Q: The target is the C-terminal part of a transcriptional regulatory protein from Micromonosporaceae.

Target sequence: MTVAIPSQRTAPEVWIDVAARQVIRGGREVPLTRLEFDLLVFLARHPRRVFTRDHLLRSVWGYAIAGPRSVDVHIRRLRGKLVTPVVRTIYGVGYRLEDEAPITVVAD

Starting binder: SNMVYENGVSDKQLDAIEAEVKAVIADYLKKNPDATLEEFIAFLQKVLADYLKKNSFPSEAARAFVKDIIDDVFSMAVHNFMDANQ

Predicted complex (target, then binder):
Amino acid sequence: MTVAIPSQRTAPEVWIDVAARQVIRGGREVPLTRLEFDLLVFLARHPRRVFTRDHLLRSVWGYAIAGPRSVDVHIRRLRGKLVTPVVRTIYGVGYRLEDEAPITVVAD
Amino acid sequence: SNMVYENGVSDKQLDAIEAEVKAVIADYLKKNPDATLEEFIAFLQKVLADYLKKNSFPSEAARAFVKDIIDDVFSMAVHNFMDANQ
Repeated sequence: MTVAIPSQRTAPEVWIDVAARQVIRGGREVPLTRLEFDLLVFLARHPRRVFTRDHLLRSVWGYAIAGPRSVDVHIRRLRGKLVTPVVRTIYGVGYRLEDEAPITVVAD
Repeated sequence: SNMVYENGVSDKQLDAIEAEVKAVIADYLKKNPDATLEEFIAFLQKVLADYLKKNSFPSEAARAFVKDIIDDVFSMAVHNFMDANQ
């Protein structure tokens, strides 16, 4: 019997399985759209970095015709679906991963 | 579609809140063309405080979620303000 490592946080942990394109929060799958998942993974792979809306559009949306509000809508959806705080707004600049977000990325 | 989140807030409600806040900001900037960044941020802080005081929320989670949405509107407004005053 392995000893479970107790959580040091009050919010449920978020597990991101990149290969399976699956997000688990508190033991339950959180269904995300393709862009919601890609946005979450992008932020989680670049902790402590702040991204402008234009940068996120280029990096996550690519060449798709979308405005900066598309970023805001997807951040809104991530916040509402995950509940666990994972994204922080940097006033006048953009978004970054929350400091000490309880996220584990599994990339197999 | 009109998603309802676990905290009881809906996309329709959030769209309405964003539209209301954007209108208040636009009116302020029209009436205060010489406002400094400091004055603009102080105004935004008051808008948030008044909104949270005037409205009731079904839970603390709903309140925090709505606050985050309003902050995102503010973040864009500050960005646009700084670009216009370069």

All structures and changes in binding described here are predicted, not measured.

In the first trial, do Y5S, I69Q and F74L reduce the binder's predicted affinity for the target?

A: Yes, predicted affinity decreases, so the start remains the working design. Its loop residue Y5 rests against target R77 and G80, while in helix 3, I69 meets target R76 and F74 meets target Y91. The variant cannot be placed reliably, so lost packing is only a possible explanation.

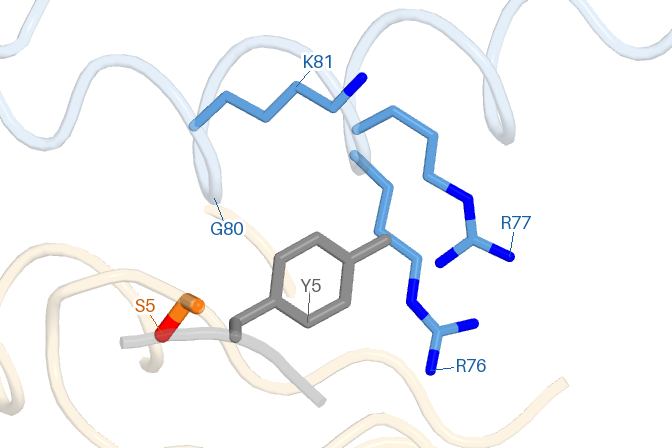
Y5S near target R76, R77, G80 and K81, with the old side chain gray, the new one orange and target residues blue. In every panel, a dashed line is a polar contact in that particular model; the description keeps to bonds found in a majority of the models.

Q: Would M3F and Y5I be expected to compromise the binder's hold?

A: Yes, the modelled hold weakens. The original loop lays M3 against target K81 and Y5 against target R77 and G80. Both replacements are hydrophobic but differently shaped, which may matter, though no dependable pose emerges to show how.

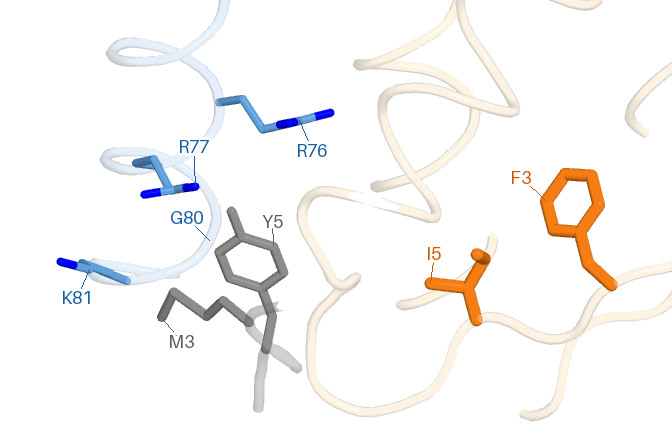
M3F and Y5I, laid onto the earlier design's pose, near target R77, G80 and K81.

Q: Following F65Y and I69D, how does predicted binding compare with the working design's?

A: It is predicted to be far better, and this becomes the working design. In helix 3, Y65 keeps the packing against target R79 and G80 and adds a hydrogen bond to the backbone of target R76. D69 lies against that arginine as isoleucine did, and its negative charge plausibly suits this basic patch. The trial does not separate their contributions.

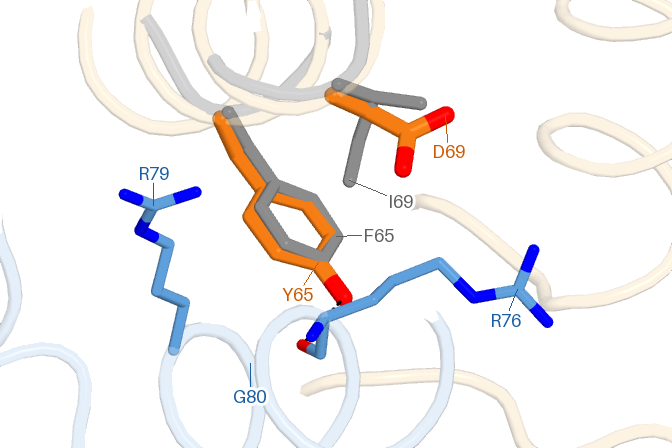
F65Y and I69D beside target R76, R79 and G80.

Q: Do E6Q and L14Q lower the computed affinity?

A: Yes, computed affinity falls sharply. E6 in the binder's loop forms a salt bridge with target R25, and L14 in helix 1 sits against target R76. Glutamine removes the charge from one and makes the other polar, but the variant's placement is too uncertain to say which matters.

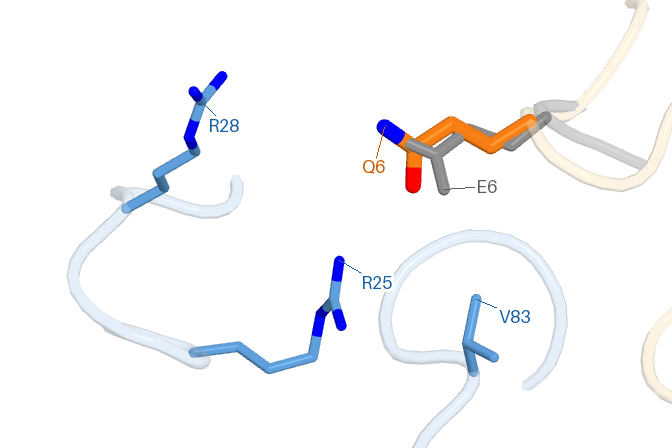
E6Q with target R25, R28 and V83.

Q: Would Y5W and S75Y loosen the modelled hold?

A: Yes, the predicted loss is large. Binder Y5 lies across target R77, G80 and K81, and S75 in helix 3 hydrogen-bonds to the backbone of target G92. Larger rings may not fit, especially where serine approaches the target so closely, but there is no reliable pose to confirm crowding.

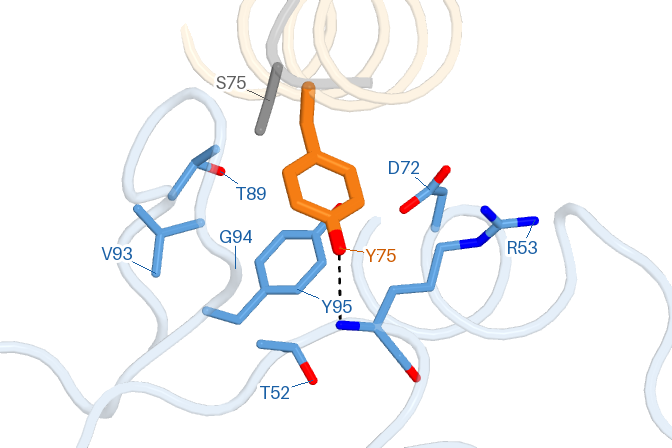
S75Y among target R53, T89, V93, G94 and Y95.

Q: With D68Q, D71M and D72T, how does the binder compare?

A: It is predicted to bind far worse. Helix 3 gives up three acids. Q68 still lies against target R79, and M71 against target Y91, though without the former hydrogen bond. T72 only grazes the site where aspartate formed a salt bridge with target R79 and hydrogen bonds with target T89 and Y95. Polar contacts seem to be lost with nothing in return.

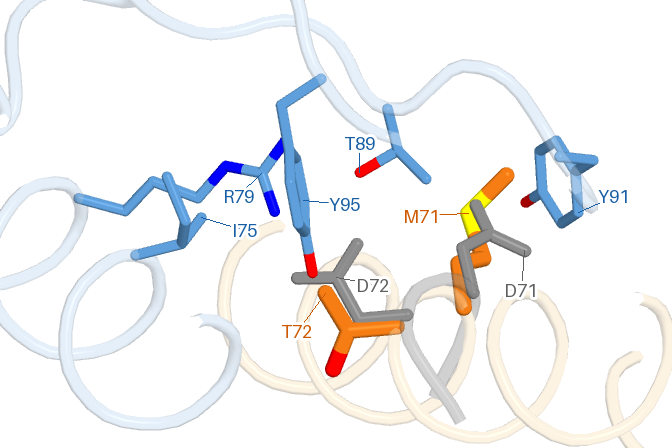
D72T and D71M near target R79, T89, Y91 and Y95.

Q: Do D68P and F74M reduce predicted affinity?

A: Yes, predicted affinity drops steeply. P68 still touches target R79 and M74 touches target Y91, while contacts elsewhere are both gained and lost, so contacts explain little. Proline lacks the backbone hydrogen a helix uses for bonding and may destabilize helix 3.

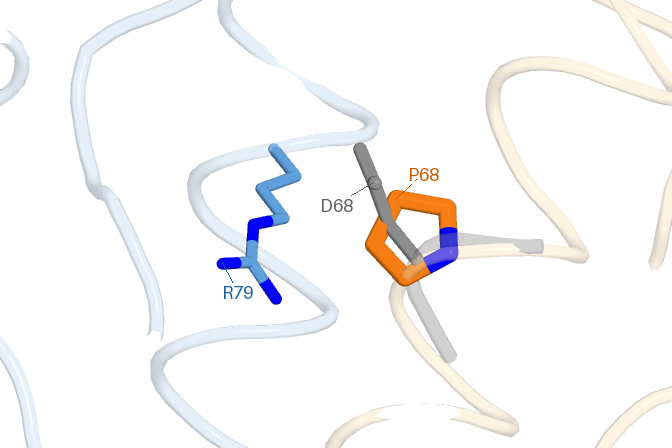
D68P beside target R79.

Q: Would D15Y, D71W and V78T be expected to weaken the hold?

A: Yes, the modelled hold is much weaker. In helix 1, Y15 trades a salt bridge with target R76 for packing there and a hydrogen bond to target R77. W71 covers target T89 and Y91 but loses its hydrogen bond to the latter, and T78 shifts from target G92 to bond with Y91. Binder S75 also loses its backbone-to-backbone bond with target G92. The new contacts apparently do not repay those losses.

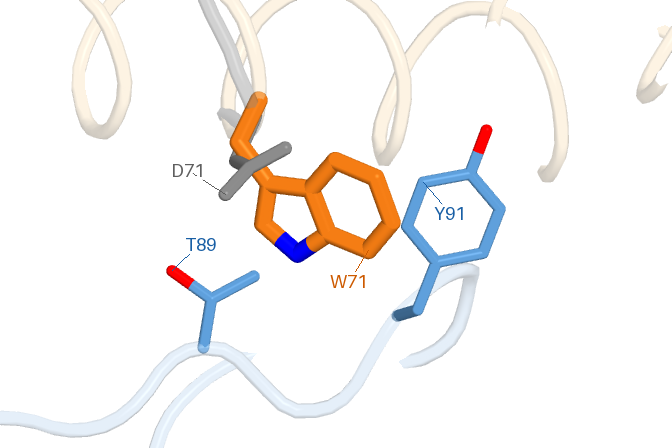
D71W beside target T89 and Y91.

Q: Following D71E, D72V and S75G, how does the binder fare?

A: It is predicted to bind better and becomes the working design. E71 preserves the hydrogen bond and packing with target Y91. V72 gives up aspartate's polar bonds and nestles against target D72 and Y95, while G75 keeps just the backbone bond to target G92. Binder D69 also gains a salt bridge with target R76. Removing an acid near the target's own D72 may help, though no replacement is tested alone.

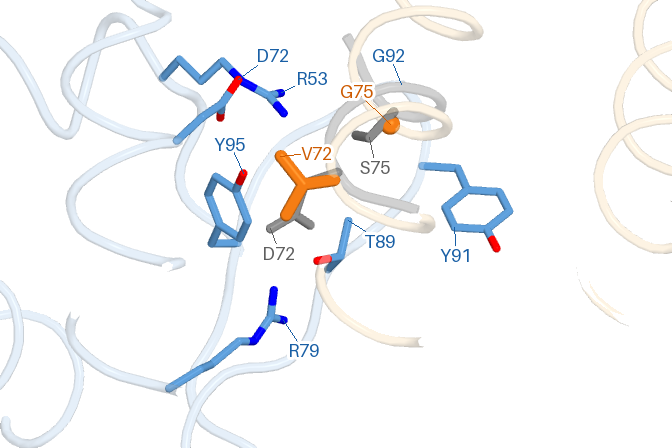
D72V and S75G with target D72, R79, G92 and Y95.

Q: Do D11Q and Y65F decrease the computed affinity?

A: Yes, computed affinity declines. In helix 1, Q11 touches target R76 but cannot keep aspartate's salt bridge. F65 retains the ring's packing while losing the hydrogen bond to that arginine's backbone. Either loss could contribute.

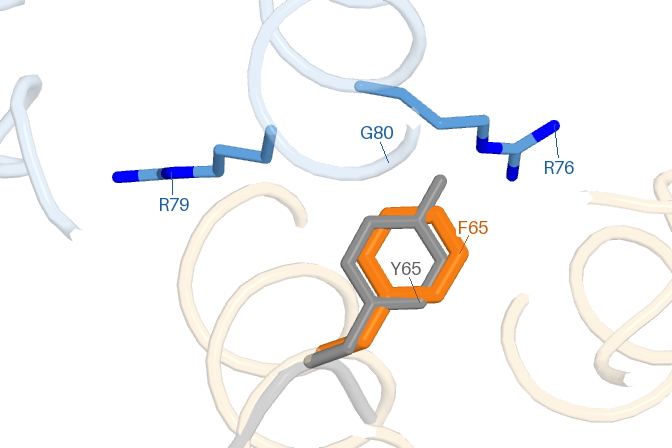
Y65F near target R76, R79 and G80.

Q: Would V72D and M76S compromise the predicted hold?

A: Yes, the predicted hold suffers badly. Binder D72 recovers its bonds to target R79 and T89, and S76 in helix 3 exchanges methionine's packing on target R53 for hydrogen bonds to target R53 and D72. Binder D69 loses its salt bridge. Nonpolar packing may be worth more here than polar bonds, which must compete with water.

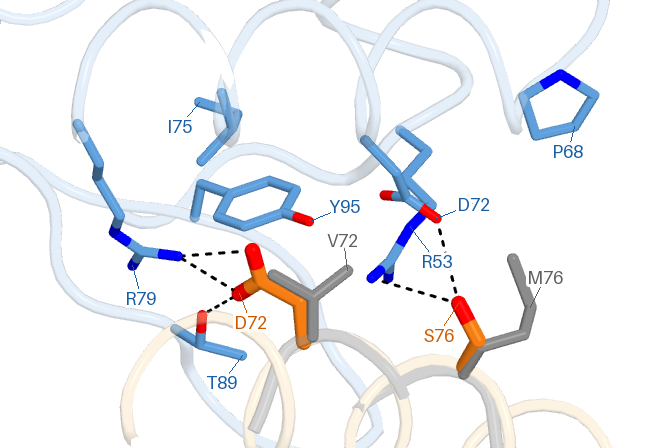
V72D and M76S among target R53, D72, R79, T89 and Y95.

Q: After D11E and F74L, how does binding compare with the working design's?

A: It is predicted to be worse. The longer E11 forms salt bridges with both target R76 and R77, where aspartate reached only the first, and L74 still meets target Y91. These contacts do not account for the decline.

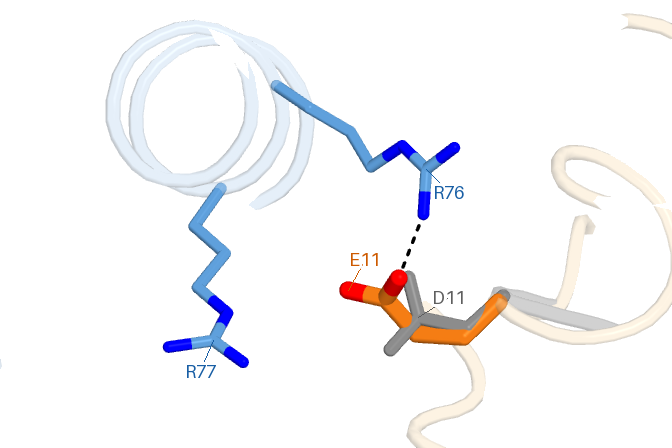
D11E beside target R76 and R77.

Q: Do Y5Q and M76E reduce the expected affinity?

A: Yes, expected affinity is far lower, and no trustworthy pose results. The binder loses the ring that lay on target R77 and G80 and the methionine that lay on target R53. Glutamate could pair with that arginine, but nearby target D72 might repel it.

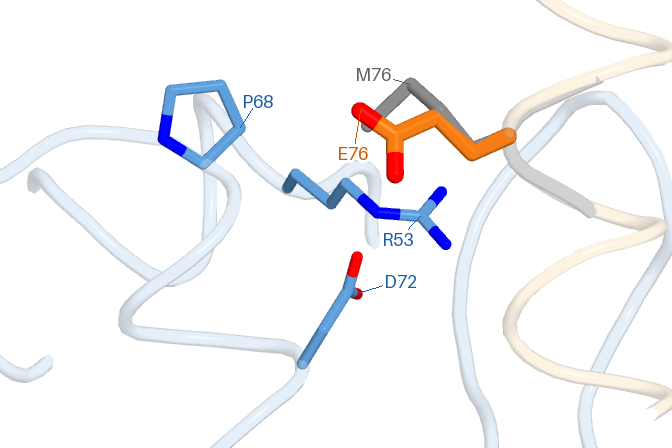
M76E, laid onto the earlier design's pose, near target R53, P68 and D72.

Q: Would Y65F and G75S be expected to loosen the hold?

A: No, the modelled hold tightens, and this becomes the working design. F65 keeps its packing without tyrosine's hydrogen bond. S75 adds hydrogen bonds to the backbone of target I90 and G92 and touches target Y91, while binder H79 gains a bond to target G92. A better fit to this target loop may explain the gain, but the phenylalanine could contribute too.

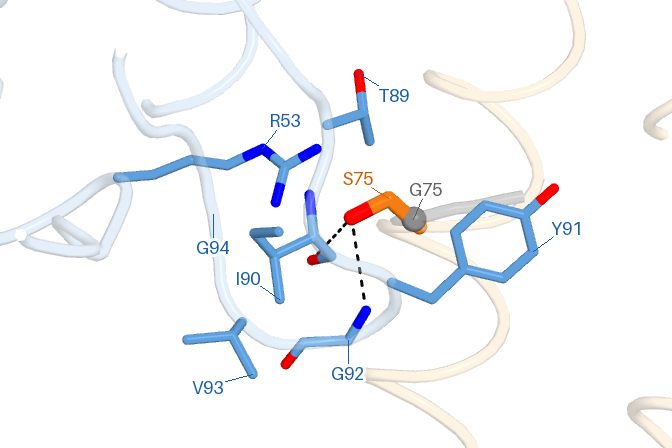
G75S beside target I90, Y91 and G92.

Q: Following F74L and S75G, how does the binder compare?

A: It is predicted to bind comparably, so the working design stays. L74 keeps contact with target Y91, and G75 retains only its backbone bond to target G92. Unless the replacements offset each other, serine's extra bonds matter less than the previous trial suggests.

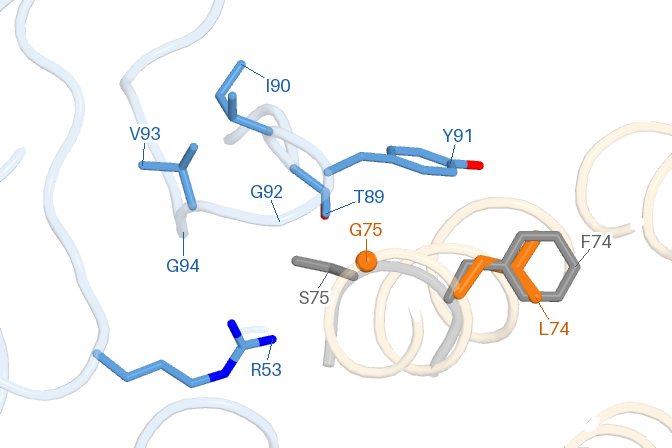
S75G and F74L near target I90, Y91 and G92.

Q: Do S75A and V78M lower predicted affinity?

A: Yes, by a large predicted margin. A75 merely brushes the target loop that serine bonded to, and binder H79 loses its bond to target G92. M78 lies against target Y91 and G92 as valine did. Since glycine is tolerated at binder position 75, the missing hydroxyl seems an insufficient explanation; the longer methionine may disturb the fit.

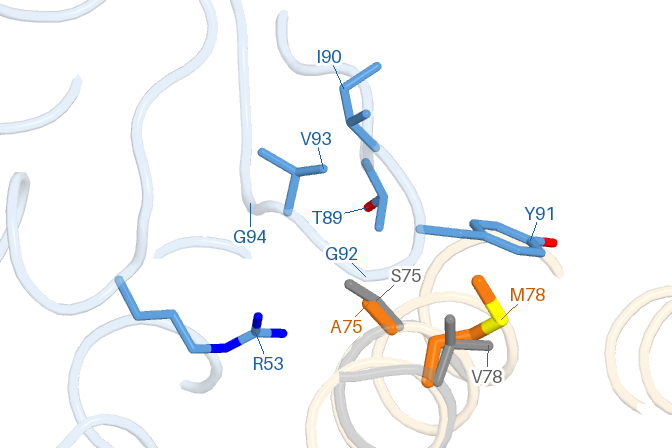
S75A and V78M near target R53, I90, Y91 and G92.

Q: Would Y5A and D11Y weaken the modelled hold?

A: Yes, the modelled hold weakens greatly. A5 reaches target G80 but no longer R77, and Y11 makes only glancing contact where aspartate paired with target R76. Binder E6 picks up contacts with target G80 and V83, but binder M3, D15 and H79 each lose one, suggesting a wider rearrangement.

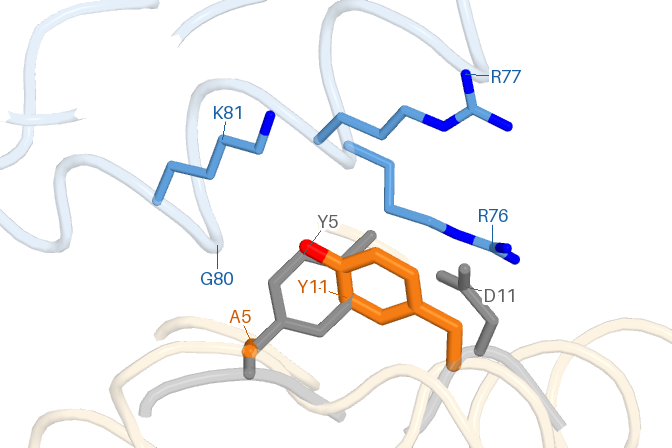
Y5A and D11Y with target R76, R77, G80 and K81.

Q: With Y5K, D68Y and V72F, how does binding compare?

A: It is predicted to be far worse, and the variant has no credible placement. K5 brings positive charge to a position beside target R77, Y68 removes the acid paired with target R79, and F72 may be too bulky for valine's place against target D72 and Y95. Any of these could contribute.

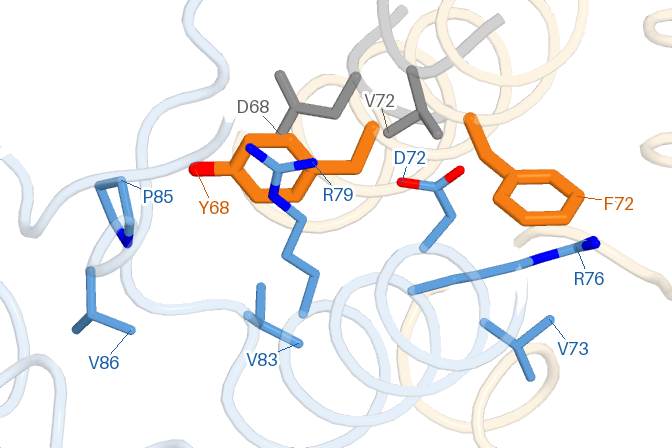
V72F and D68Y with target D72, R76, R79 and V83.

Q: Which design ranks best overall?

A: The working design reached with Y65F and G75S, which is predicted to bind far better than the start and has a confidently modelled interface. Positions 65 and 75 are back to their starting residues, leaving I69D, D71E and D72V as the net replacements.

Final binder: SNMVYENGVSDKQLDAIEAEVKAVIADYLKKNPDATLEEFIAFLQKVLADYLKKNSFPSEAARAFVKDDIEVVFSMAVHNFMDANQ

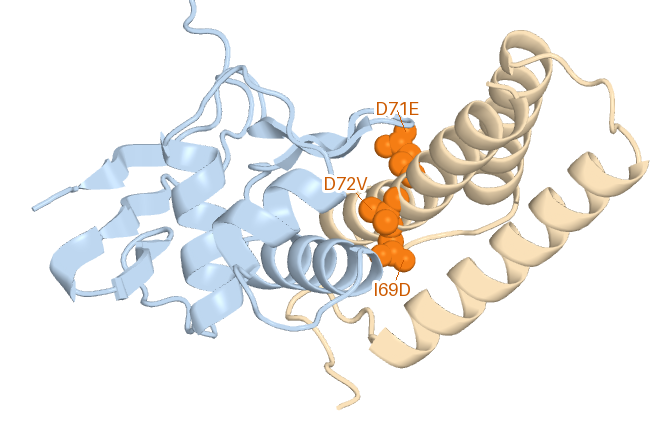
The final complex, with the target pale blue, the binder pale orange and side chains that differ from the start as orange spheres.

Q: What does this target want from a binder?

A: The predictions favor acids facing its arginines: binder D11, D15, E18 and D69 around target R76, with D15 and E18 also reaching target R69, and binder D68 at target R79. They also favor well-sized packing groups: binder Y5 on target R77 and G80, L14 on target R76, phenylalanine or tyrosine at 65 against the same target helix, a compact V72 at target Y95, and M76 on target R53. Along the target's Y91 and G92 loop, they favor a hydrogen-bonding acid at binder position 71, hydrophobic F74 and V78, and serine or glycine at 75.

The predictions disfavor variants that replace binder Y5 or D11, make position 76 polar, put proline in helix 3, or bring large rings to 71, 72 or 75. Because every trial combines replacements, these preferences for individual positions remain inferences.